# Refining a minibinder against Aminobacter lex-1

The target was lipooligosaccharide biosynthesis protein lex-1 from Aminobacter: MRIFVINLDRAPQRLERMASLFGELHLDFTRVPAVDGRDLADRKASHSRKGMYYDLGSGEIGCFLSHIECWQAAEKEEAEYNAIFEDDVHFGAGARELLADTGWIPVDADVVKLETTLVRTLVDRGSTARAGDRSVRRLRDTHPGTGAYIVSRKGARKLLELSTDFADPVDQFMFNPVSVAWNALTIYQVDPAICVQEVVVDKNGSVDALASGLKHERPVQEKARGSEKLMKEIARPLGRLAASIGATLRGQRWGKVRFR

The starting design was a helical minibinder: MSAFEELQEALAEYLNGDVTEEIIRKIIRLLNQLGINVTRSDFDRLMRDDDFRERLRDWLNGEDSEDERRRRRQFRRRR

Predicted complex (target, then binder):
């Protein structure tokens, strides 16, 4: 498996930290120079397609183009599977063993997501494969972030074909059911995740605190209810409840993917 | 009070510890009335599922909209 790390020329300290991390794991990586959004003023001005969210900023366009470069490189590799990292990830336990072997990867995988953003998402309870002591589960709903994932050569080819006129942020393009890419891709999630990005660490204290986890049940707060009811206000929450019931009864789990 | 509001109240009572047969039958009746057809067996499976219970608490507290906002945000590269 080849390992690619996306890094901006103006962020040498981030590259140095990533080199130290992979050095400790005894794994080689190829640096992919990130497309700098500051260099894209003309392309941003000509980028007129609207997606499902908003007009993309130059940083988001640069990020998408940087991942395209990785997919192009991955498609050209002799290796069937290639790992792609942004330059701000932290590893959990057993990263060397997981990345040194591809035998655990489901044969139908286009993408295997290695990170968590600790937002709630939907995964199958059933595990299609084992990556050491981690499960490999189908991803069934939105899980943002493109900090760490494995792409197959066939997955890279699909992503390239579908991204020729992109209008959404790259993580929503890859990992959101409303994306044109979603139905064309078979996407797995490693559970627990072996990676988190720096922003997740910053919001949650430290890597060690994240790895230990903490849960407790909260009481349900009683809410005052107004006498007026909007049909839109009722229909959307009822739809979400129906979806959560259906997913649970189909053997899908709604929750956070832990980091370990 | 609407069937939807009655469902919210009954689910809150159940999750706060009122697990009587009366409350359970009321919840199932209200779900069916609102077009969500669950059996008693389905209900028991749902309520033994810790992840579903957490999702239900967020839904009752209005906190599941925050999850949707967080899921729509992306982690941008730093400039």
């Amino acid at each position: 498996m080849r390992i690619f790390v996306i890094n901006l020329d103006r962020a040498p300290q981030r590259l140095e930290r990533m080199a130290s991390l992979f050095g400790e794991l005894h794994l080689d990586f190829t640096r992919v120079p990130a497309v700098d959004g500051r260099d894209l003023a003309d392309r941003k001005a000509s980028h007129s397609r609207k997606g499902m969210y908003y007009d993309l900023g130059s940083g988001e366009i640069g990020c998408f183009l940087s991942h395209i470069e990785c997919w192009q490189a991955a498609e050209k590799e002799e290796a069937e599977y290639n790992a792609i990292f942004e330059d701000d990830v932290h590893f959990g336990a057993g990263a060397r063993e997981l990345l040194a072997d591809t035998g655990w990867i489901p044969v139908d995988a286009d993408v295997v997501k290695l990170e968590t953003t600790l937002v709630r998402t939907l995964v199958d309870r059933g595990s299609t494969a084992r990556a050491g002591d981690r499960s490999v589960r189908r991803l069934r709903d939105t899980h943002p972030g493109t900090g760490a994932y494995i792409v197959s050569r066939k997955g890279a080819r699909k992503l390239l074909e579908l991204s020729t006129d992109f209008a959404d942020p790259v993580d929503q393009f890859m990992f959101n059911p409303v994306s044109v890419a979603w139905n064309a891709l078979t996407i797995y999630q490693v559970d627990p995740a072996i990676c988190v990005q720096e922003v997740v660490v910053d919001k949650n204290g430290s890597v060690d605190a994240l790895a230990s986890g903490l849960k407790h049940e909260r009481p349900v707060q009683e809410k005052a209810r107004g006498s007026e009811k909007l049909m839109k206000e009722i229909a959307r929450p009822l739809g979400r409840l129906a979806a959560s019931i259906g997913a649970t009864l189909r053997g899908q789990r709604w929750g956070k993917v832990r980091f370990r | 009070m609407s069937a939807f509001e009655e469902l919210q109240e009954a689910l809150a009572e159940y999750l706060n510890g009122d697990v009587t047969e009366e409350i359970i039958r009321k919840i199932i009746r209200l779900l069916n009335q609102l077009g969500i057809n669950v059996t008693r067996s389905d209900f028991d499976r749902l309520m033994r599922d810790d992840d579903f219970r957490e999702r239900l608490r967020d839904w009752l507290n209005g906190e599941d909209s925050e999850d949707e906002r967080r899921r729509r945000r992306q982690f941008r590269r730093r400039r």

The site combined a hydrophobic helix face, from Ile234 to Leu249, with Trp254 and the positively charged Arg120, Arg125, Arg218 and Arg240. Below, residues numbered above 79 are the target's, and the rest are the binder's unless marked otherwise. All structures were computed, so every binding effect is a prediction.

## The hydrophobic helix and its rim

Trial 1 changed phenylalanine 4 to methionine, leucine 31 to valine, arginine 57 to histidine and aspartate 67 to asparagine. Phe4 had rested on Ile234, Pro237 and Leu238, and Leu31 had grazed Leu241 and Ile245. Arg57 had formed a salt bridge with Glu217, and Asp67 with Arg120. Under these changes, predicted binding was worse, and they were dropped. Met4 kept only Leu238, His57 turned to Arg218, and Val31 and Asn67 held nothing steadily. Thinner packing and lost charge pairs may both have contributed.

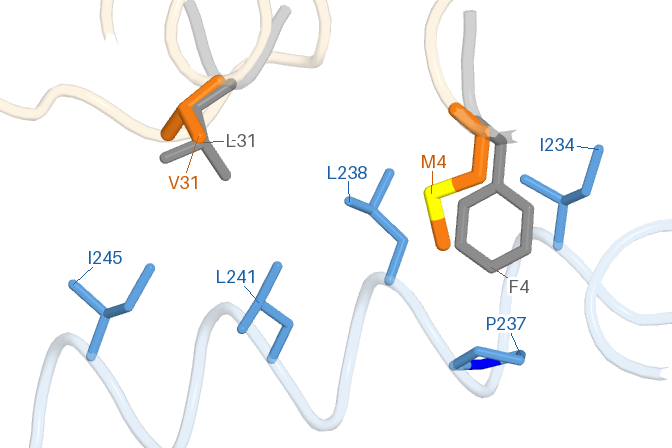
Phenylalanine 4 to methionine and leucine 31 to valine near target Leu238 and Leu241, with old side chains gray, new ones orange and target residues blue. Only one of the repeated predictions is pictured each time, with dashes for its possible hydrogen bonds; a bond that most other predictions lack is treated as absent in the text.

Trial 2 changed leucine 46 to valine and arginine 55 to tyrosine. Leu46 had lain against Ile245, Thr248 and Leu249, and Arg55 against Ser244 and Trp254. The predicted outcome was a gain in binding, and this variant became the current lead. Val46 kept the same partners, while Tyr55 added Arg120. A neutral ring plausibly suited that positive neighborhood better than arginine, though neither change was tested alone.

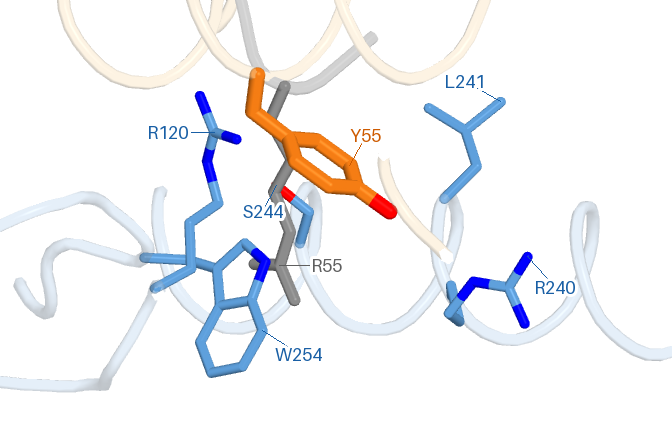
Arginine 55 to tyrosine, with target Arg120, Ser244 and Trp254.

Trial 3 changed leucine 31 to serine and aspartate 64 to serine. Leu31 had brushed Leu241, and Asp64 had paired with Arg240. There was reason to expect much weaker binding, so the lead stood. Ser31 still brushed Leu241, but Ser64 only skimmed Glu233 and Arg236, and the binder shifted, loosening its hold on Leu249. Losing the salt bridge was one likely cost.

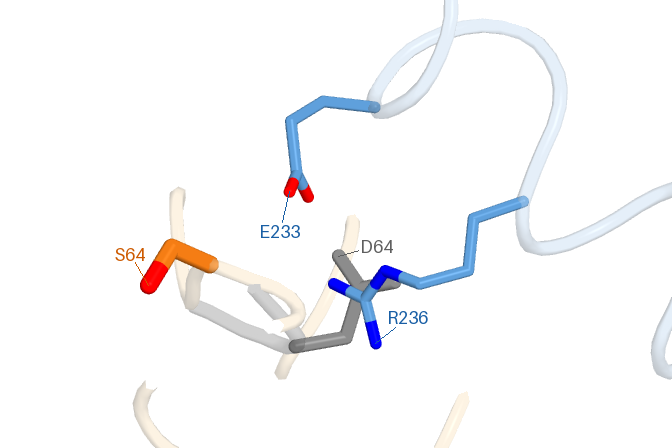
Aspartate 64 to serine, with target Glu233 and Arg236.

Trial 4 changed alanine 12 to serine and glutamate 54 to alanine. Ala12 had sat against Val220, and Glu54 had scarcely reached Arg120. The pair made predicted binding essentially no different and was not kept. Ser12 met Val220 only lightly, while the backbone of Ala54 hydrogen-bonded to Arg120. Both original side chains seemed peripheral.

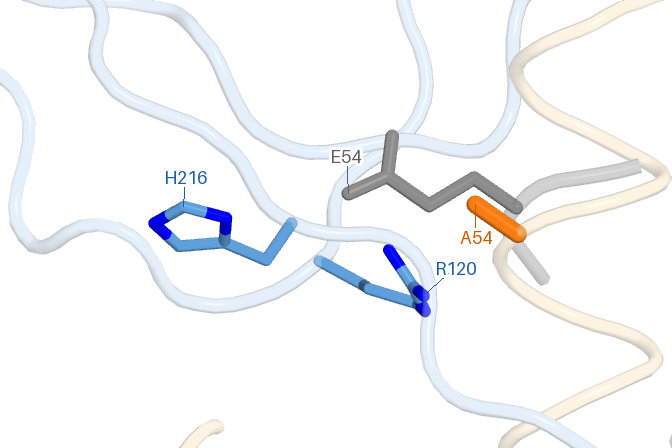
Glutamate 54 to alanine, with target Arg120 and His216.

## The loops around Arg120

Trial 5 changed leucine 31 to valine, leucine 56 to glycine, arginine 70 to isoleucine and arginine 71 to phenylalanine. Both leucines had grazed Leu241, and Arg70 had touched Val119. Arg71 had packed against Val119 and Trp254, paired with Asp141 and hydrogen-bonded to Thr142. Should these changes be made, the model indicated, recognition would deteriorate sharply, so they were discarded. In a shifted pose, Val31 met Leu241, Ile70 met Lys203, and Phe71 moved toward Pro144 and Val199. The ring could not replace arginine's polar bonds, and glycine may have destabilized helix 4.

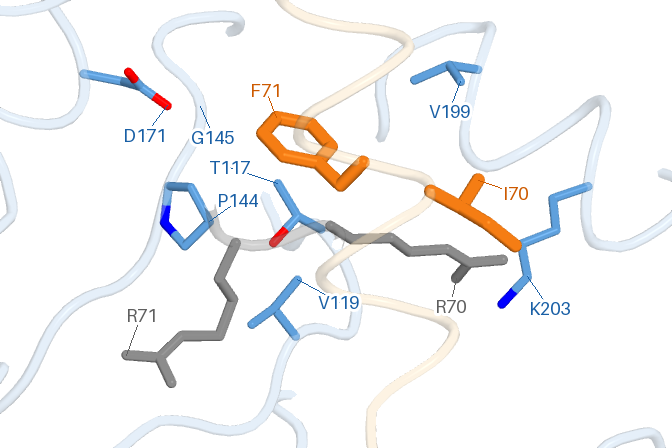
Arginine 71 to phenylalanine and arginine 70 to isoleucine, with target Pro144, Val199 and Lys203.

Trial 6 changed tyrosine 55 to methionine and glutamate 63 to glutamine. Tyr55 had contacted Arg120, Ser244 and Trp254, and Glu63 had paired with Arg218. Under these changes, modelled binding was worse, and the lead stayed. Met55 kept the same neighbors, whereas Gln63 had no steady partner. The missing charge was the visible loss, although a flexible methionine might also have packed less well than a ring.

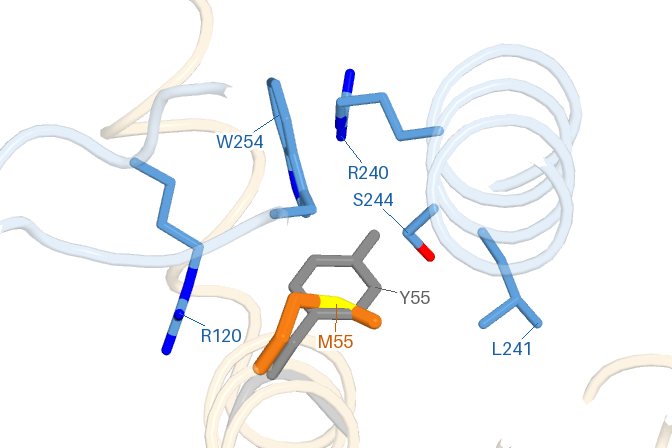
Tyrosine 55 to methionine, with target Arg120, Ser244 and Trp254.

Trial 7 changed glutamate 54 to serine, arginine 57 to threonine, aspartate 58 to asparagine and asparagine 61 to glutamate. Glu54 had skimmed Arg120, Arg57 had paired with Glu217, Asp58 had bridged Arg120 and Arg218, and Asn61 had hydrogen-bonded to the Gln221 backbone. The computed outcome was a loss of binding, and nothing was retained. None of the new residues made steady contact, suggesting that helix 4 had lost its polar hold on these loops.

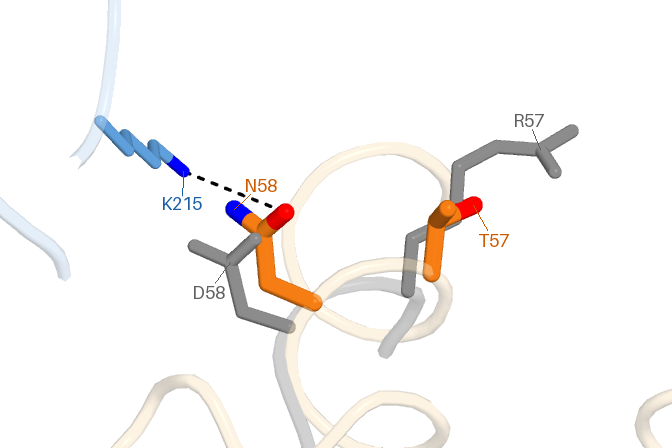
Arginine 57 to threonine and aspartate 58 to asparagine, with target Lys215.

## Helix 5 and the outer contacts

Trial 8 changed glutamate 9 to alanine, aspartate 49 to asparagine, arginine 77 to leucine and arginine 78 to aspartate. Glu9 and Arg77 had lacked steady partners, Asp49 had met Arg125 and Thr248, and Arg78 had touched the target's Gly62 and Cys63. There was reason to expect stronger binding, and this became the current lead. Of the new residues, only Asn49 held a contact, with Thr248, but the binder resettled so that Ser65 and Glu68 reached Arg240. A less positive tail may have suited the arginine-rich site; the contacts did not settle the cause.

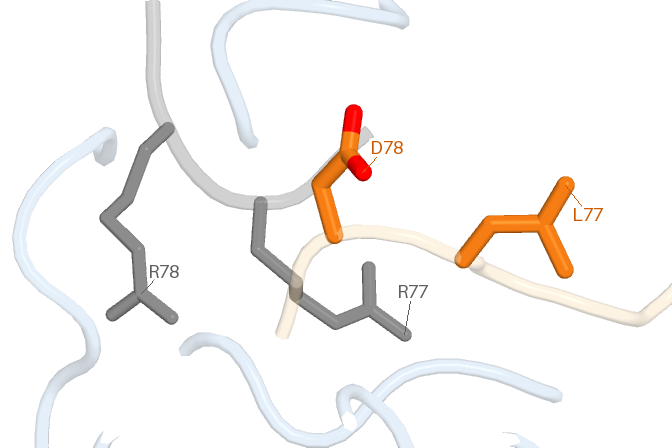
Arginine 78 to aspartate and arginine 77 to leucine, with no target residue close enough to draw.

Trial 9 changed phenylalanine 4 to tyrosine and glutamine 74 to methionine. Phe4 had covered Ile234 and Leu238, and Gln74 had hydrogen-bonded to Gln172. The pair made predicted binding far weaker and was dropped. Tyr4 kept both partners, but Met74 lay against Val199, and Asp64 lost Arg240 as the binder moved. The missing glutamine bond may have allowed that drift.

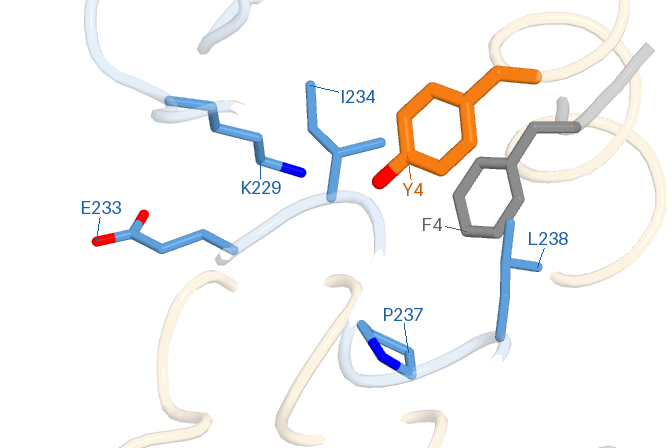
Phenylalanine 4 to tyrosine, with target Ile234, Pro237 and Leu238.

Trial 10 changed arginine 45 to glutamine and, again, glutamine 74 to methionine. Arg45 had leaned on Leu249 and hydrogen-bonded to its backbone, while Gln74 had held Gln172. Should both be replaced, recognition was predicted to deteriorate greatly, so the lead stood. Gln45 only brushed Thr248 and Leu249, Met74 found no steady partner, and Ser65 and Glu68 left Arg240. Recurring here made Met74 a suspect, though it was never isolated.

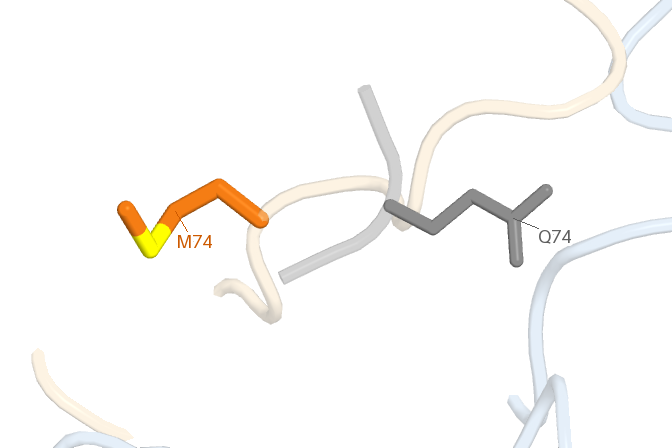
Glutamine 74 to methionine, with no target residue close enough to draw.

Trial 11 changed isoleucine 36 to lysine, aspartate 67 to leucine, leucine 77 to methionine and arginine 79 to glutamate. Ile36 had touched Ala242, and Leu77 nothing steadily. Asp67 had paired with Arg120 and Lys256, and Arg79 with Asp87 and Asp88. Under these changes, predicted binding was far worse, and they were rejected. No reliable pose emerged, so contacts could not be read. Removing salt bridges while placing a charge by the hydrophobic helix was a plausible cause.

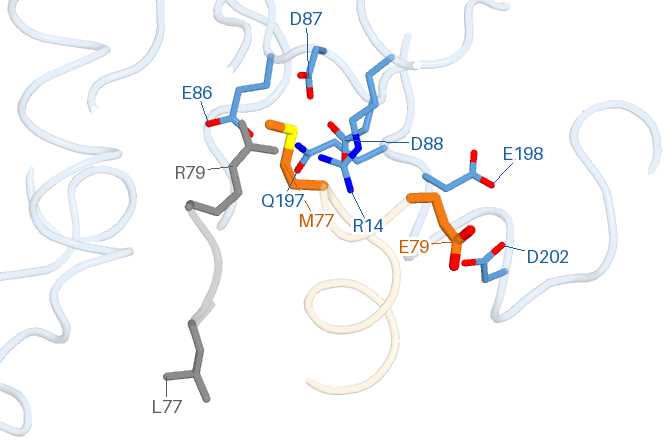
Arginine 79 to glutamate and leucine 77 to methionine, laid onto the earlier pose near target Arg14, Asp87 and Asp88.

Trial 12 changed leucine 56 to isoleucine, glutamate 63 to leucine, phenylalanine 75 to alanine and arginine 76 to tyrosine. Glu63 had paired with Lys215 and Arg218, while Leu56, Phe75 and Arg76 had grazed the target's Leu241, Tyr53 and Gln197, respectively. The predicted outcome was a large loss of binding, leaving the lead in place. Ile56 still grazed Leu241, Leu63 skimmed Arg120, and Ala75 and Tyr76 held nothing. As in trial 6, losing the charge at position 63 probably contributed.

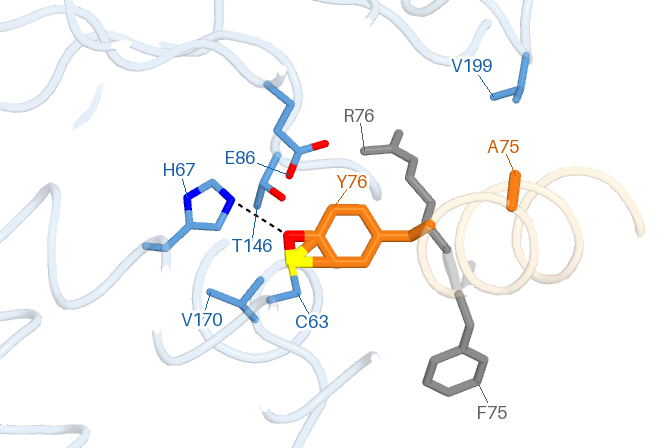
Phenylalanine 75 to alanine and arginine 76 to tyrosine, with target Cys63, His67 and Val199.

Trial 13 changed arginine 69 to lysine and phenylalanine 75 to leucine. Arg69 had lacked a steady partner, and Phe75 had only brushed the target's Tyr53. There was reason to expect stronger binding, and the pair entered the current lead. Lys69 remained free, while Leu75 settled against Thr142 in a shifted pose. Leucine may have fitted where the ring did not, although Lys69 could have shared the credit.

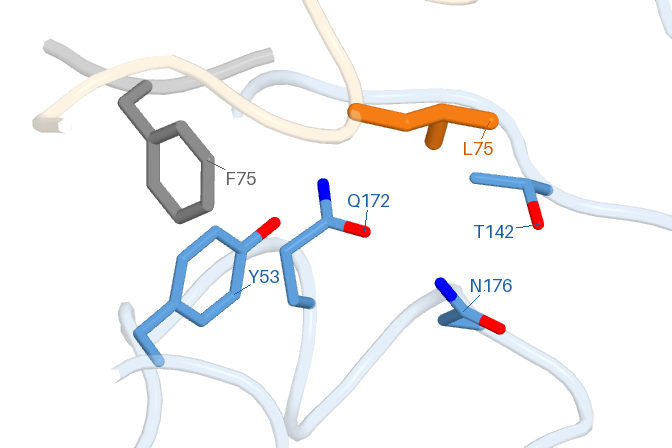
Phenylalanine 75 to leucine, with target Tyr53, Thr142 and Gln172.

## Along the Leu238–Leu249 face

Trial 14 changed phenylalanine 4 to asparagine and leucine 34 to lysine. Both had packed against Leu238, and Phe4 also against Ile234. These changes made modelled binding much weaker and were discarded. Asn4 kept only Ile234, Lys34 stayed on Leu238, and helix 3 loosened from Thr248 and Leu249. Polar groups were probably poor cover for this oily surface.

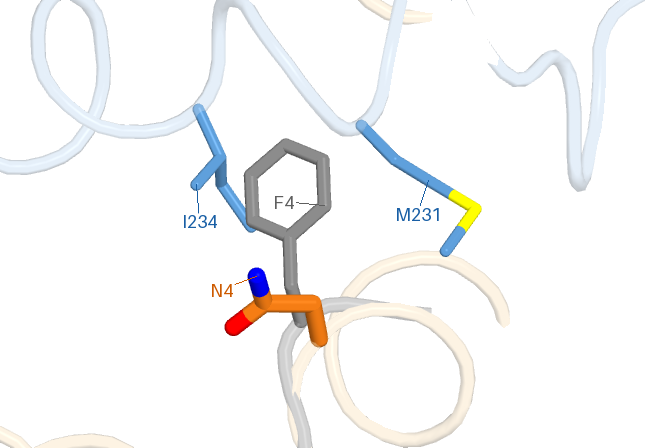
Phenylalanine 4 to asparagine, with target Met231 and Ile234.

Trial 15 changed valine 46 to histidine and serine 65 to isoleucine. Val46 had nestled against Ile245, Thr248 and Leu249, and Ser65 had hydrogen-bonded to Arg240. Should these changes be made, recognition was expected to deteriorate severely, so neither was kept. The model gave no dependable pose. A polar ring may have fitted badly where leucine and valine had served, and isoleucine lacked serine's hydroxyl.

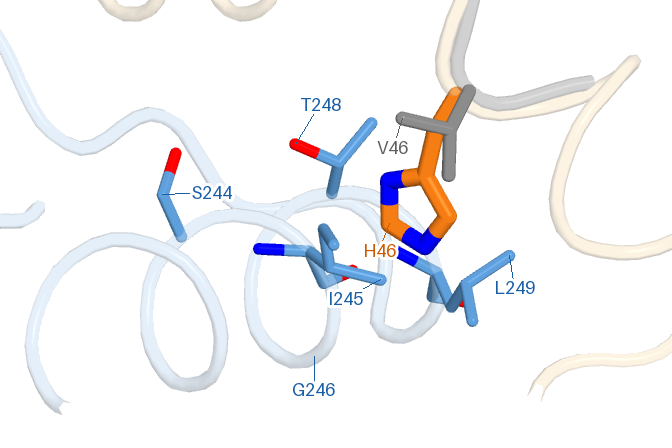
Valine 46 to histidine, laid onto the earlier pose beside target Ile245, Thr248 and Leu249.

Trial 16 changed leucine 34 to isoleucine and aspartate 58 to proline. Leu34 had touched Leu238, and Asp58 had paired with Arg120. Under these changes, predicted binding was far worse, and the lead stayed. Again, the binder could not be placed with confidence. Proline was the likelier cause, since it removed the charge and tends to break helices.

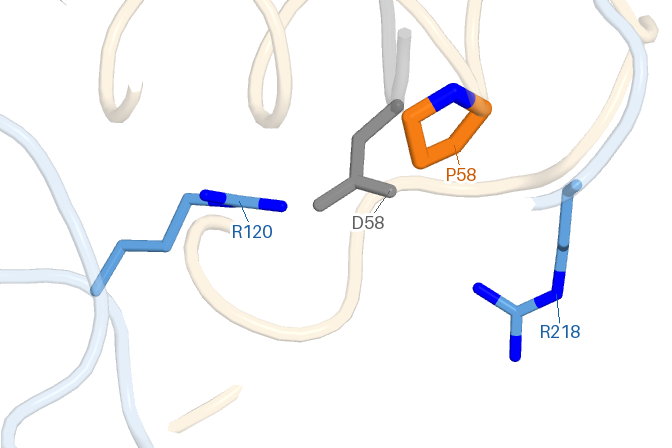
Aspartate 58 to proline, laid onto the earlier pose near target Arg120 and Arg218.

## What this surface favored

The best design carried the changes from trials 2, 8 and 13, and was predicted to bind far better than the start, with a confidently modelled interface: MSAFEELQAALAEYLNGDVTEEIIRKIIRLLNQLGINVTRSDFDRVMRNDDFREYLRDWLNGEDSEDEKRRRRQLRLDR

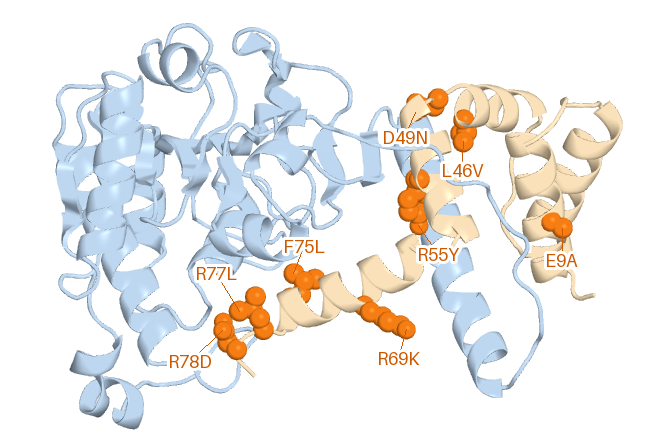
The final complex, with the target pale blue, the binder pale orange and side chains that differ from the start as orange spheres.

The predictions favored hydrophobic cover along the target's helix: Phe4 and Leu34 on Leu238, Ile36 on Ala242, Phe52 and Trp59 on Leu241, and a compact aliphatic residue at position 46 against Ile245 and Leu249. Nearby, they favored an aromatic Tyr55 against Arg120 and Trp254, Arg71 against Val119 and Trp254, and Leu75 on Thr142.

Around that core, they favored acidic side chains facing positive ones: Asp58 with Arg120, Glu63 with Arg218, Asp64 with Arg120 and Arg240, and Asp67 with Arg120 and Lys256. Because changes came in groups, each preference remained an inference. The predictions argued against neutralizing those acids, putting polar residues on the hydrophobic face, replacing Gln74 with methionine, or introducing glycine or proline into helix 4.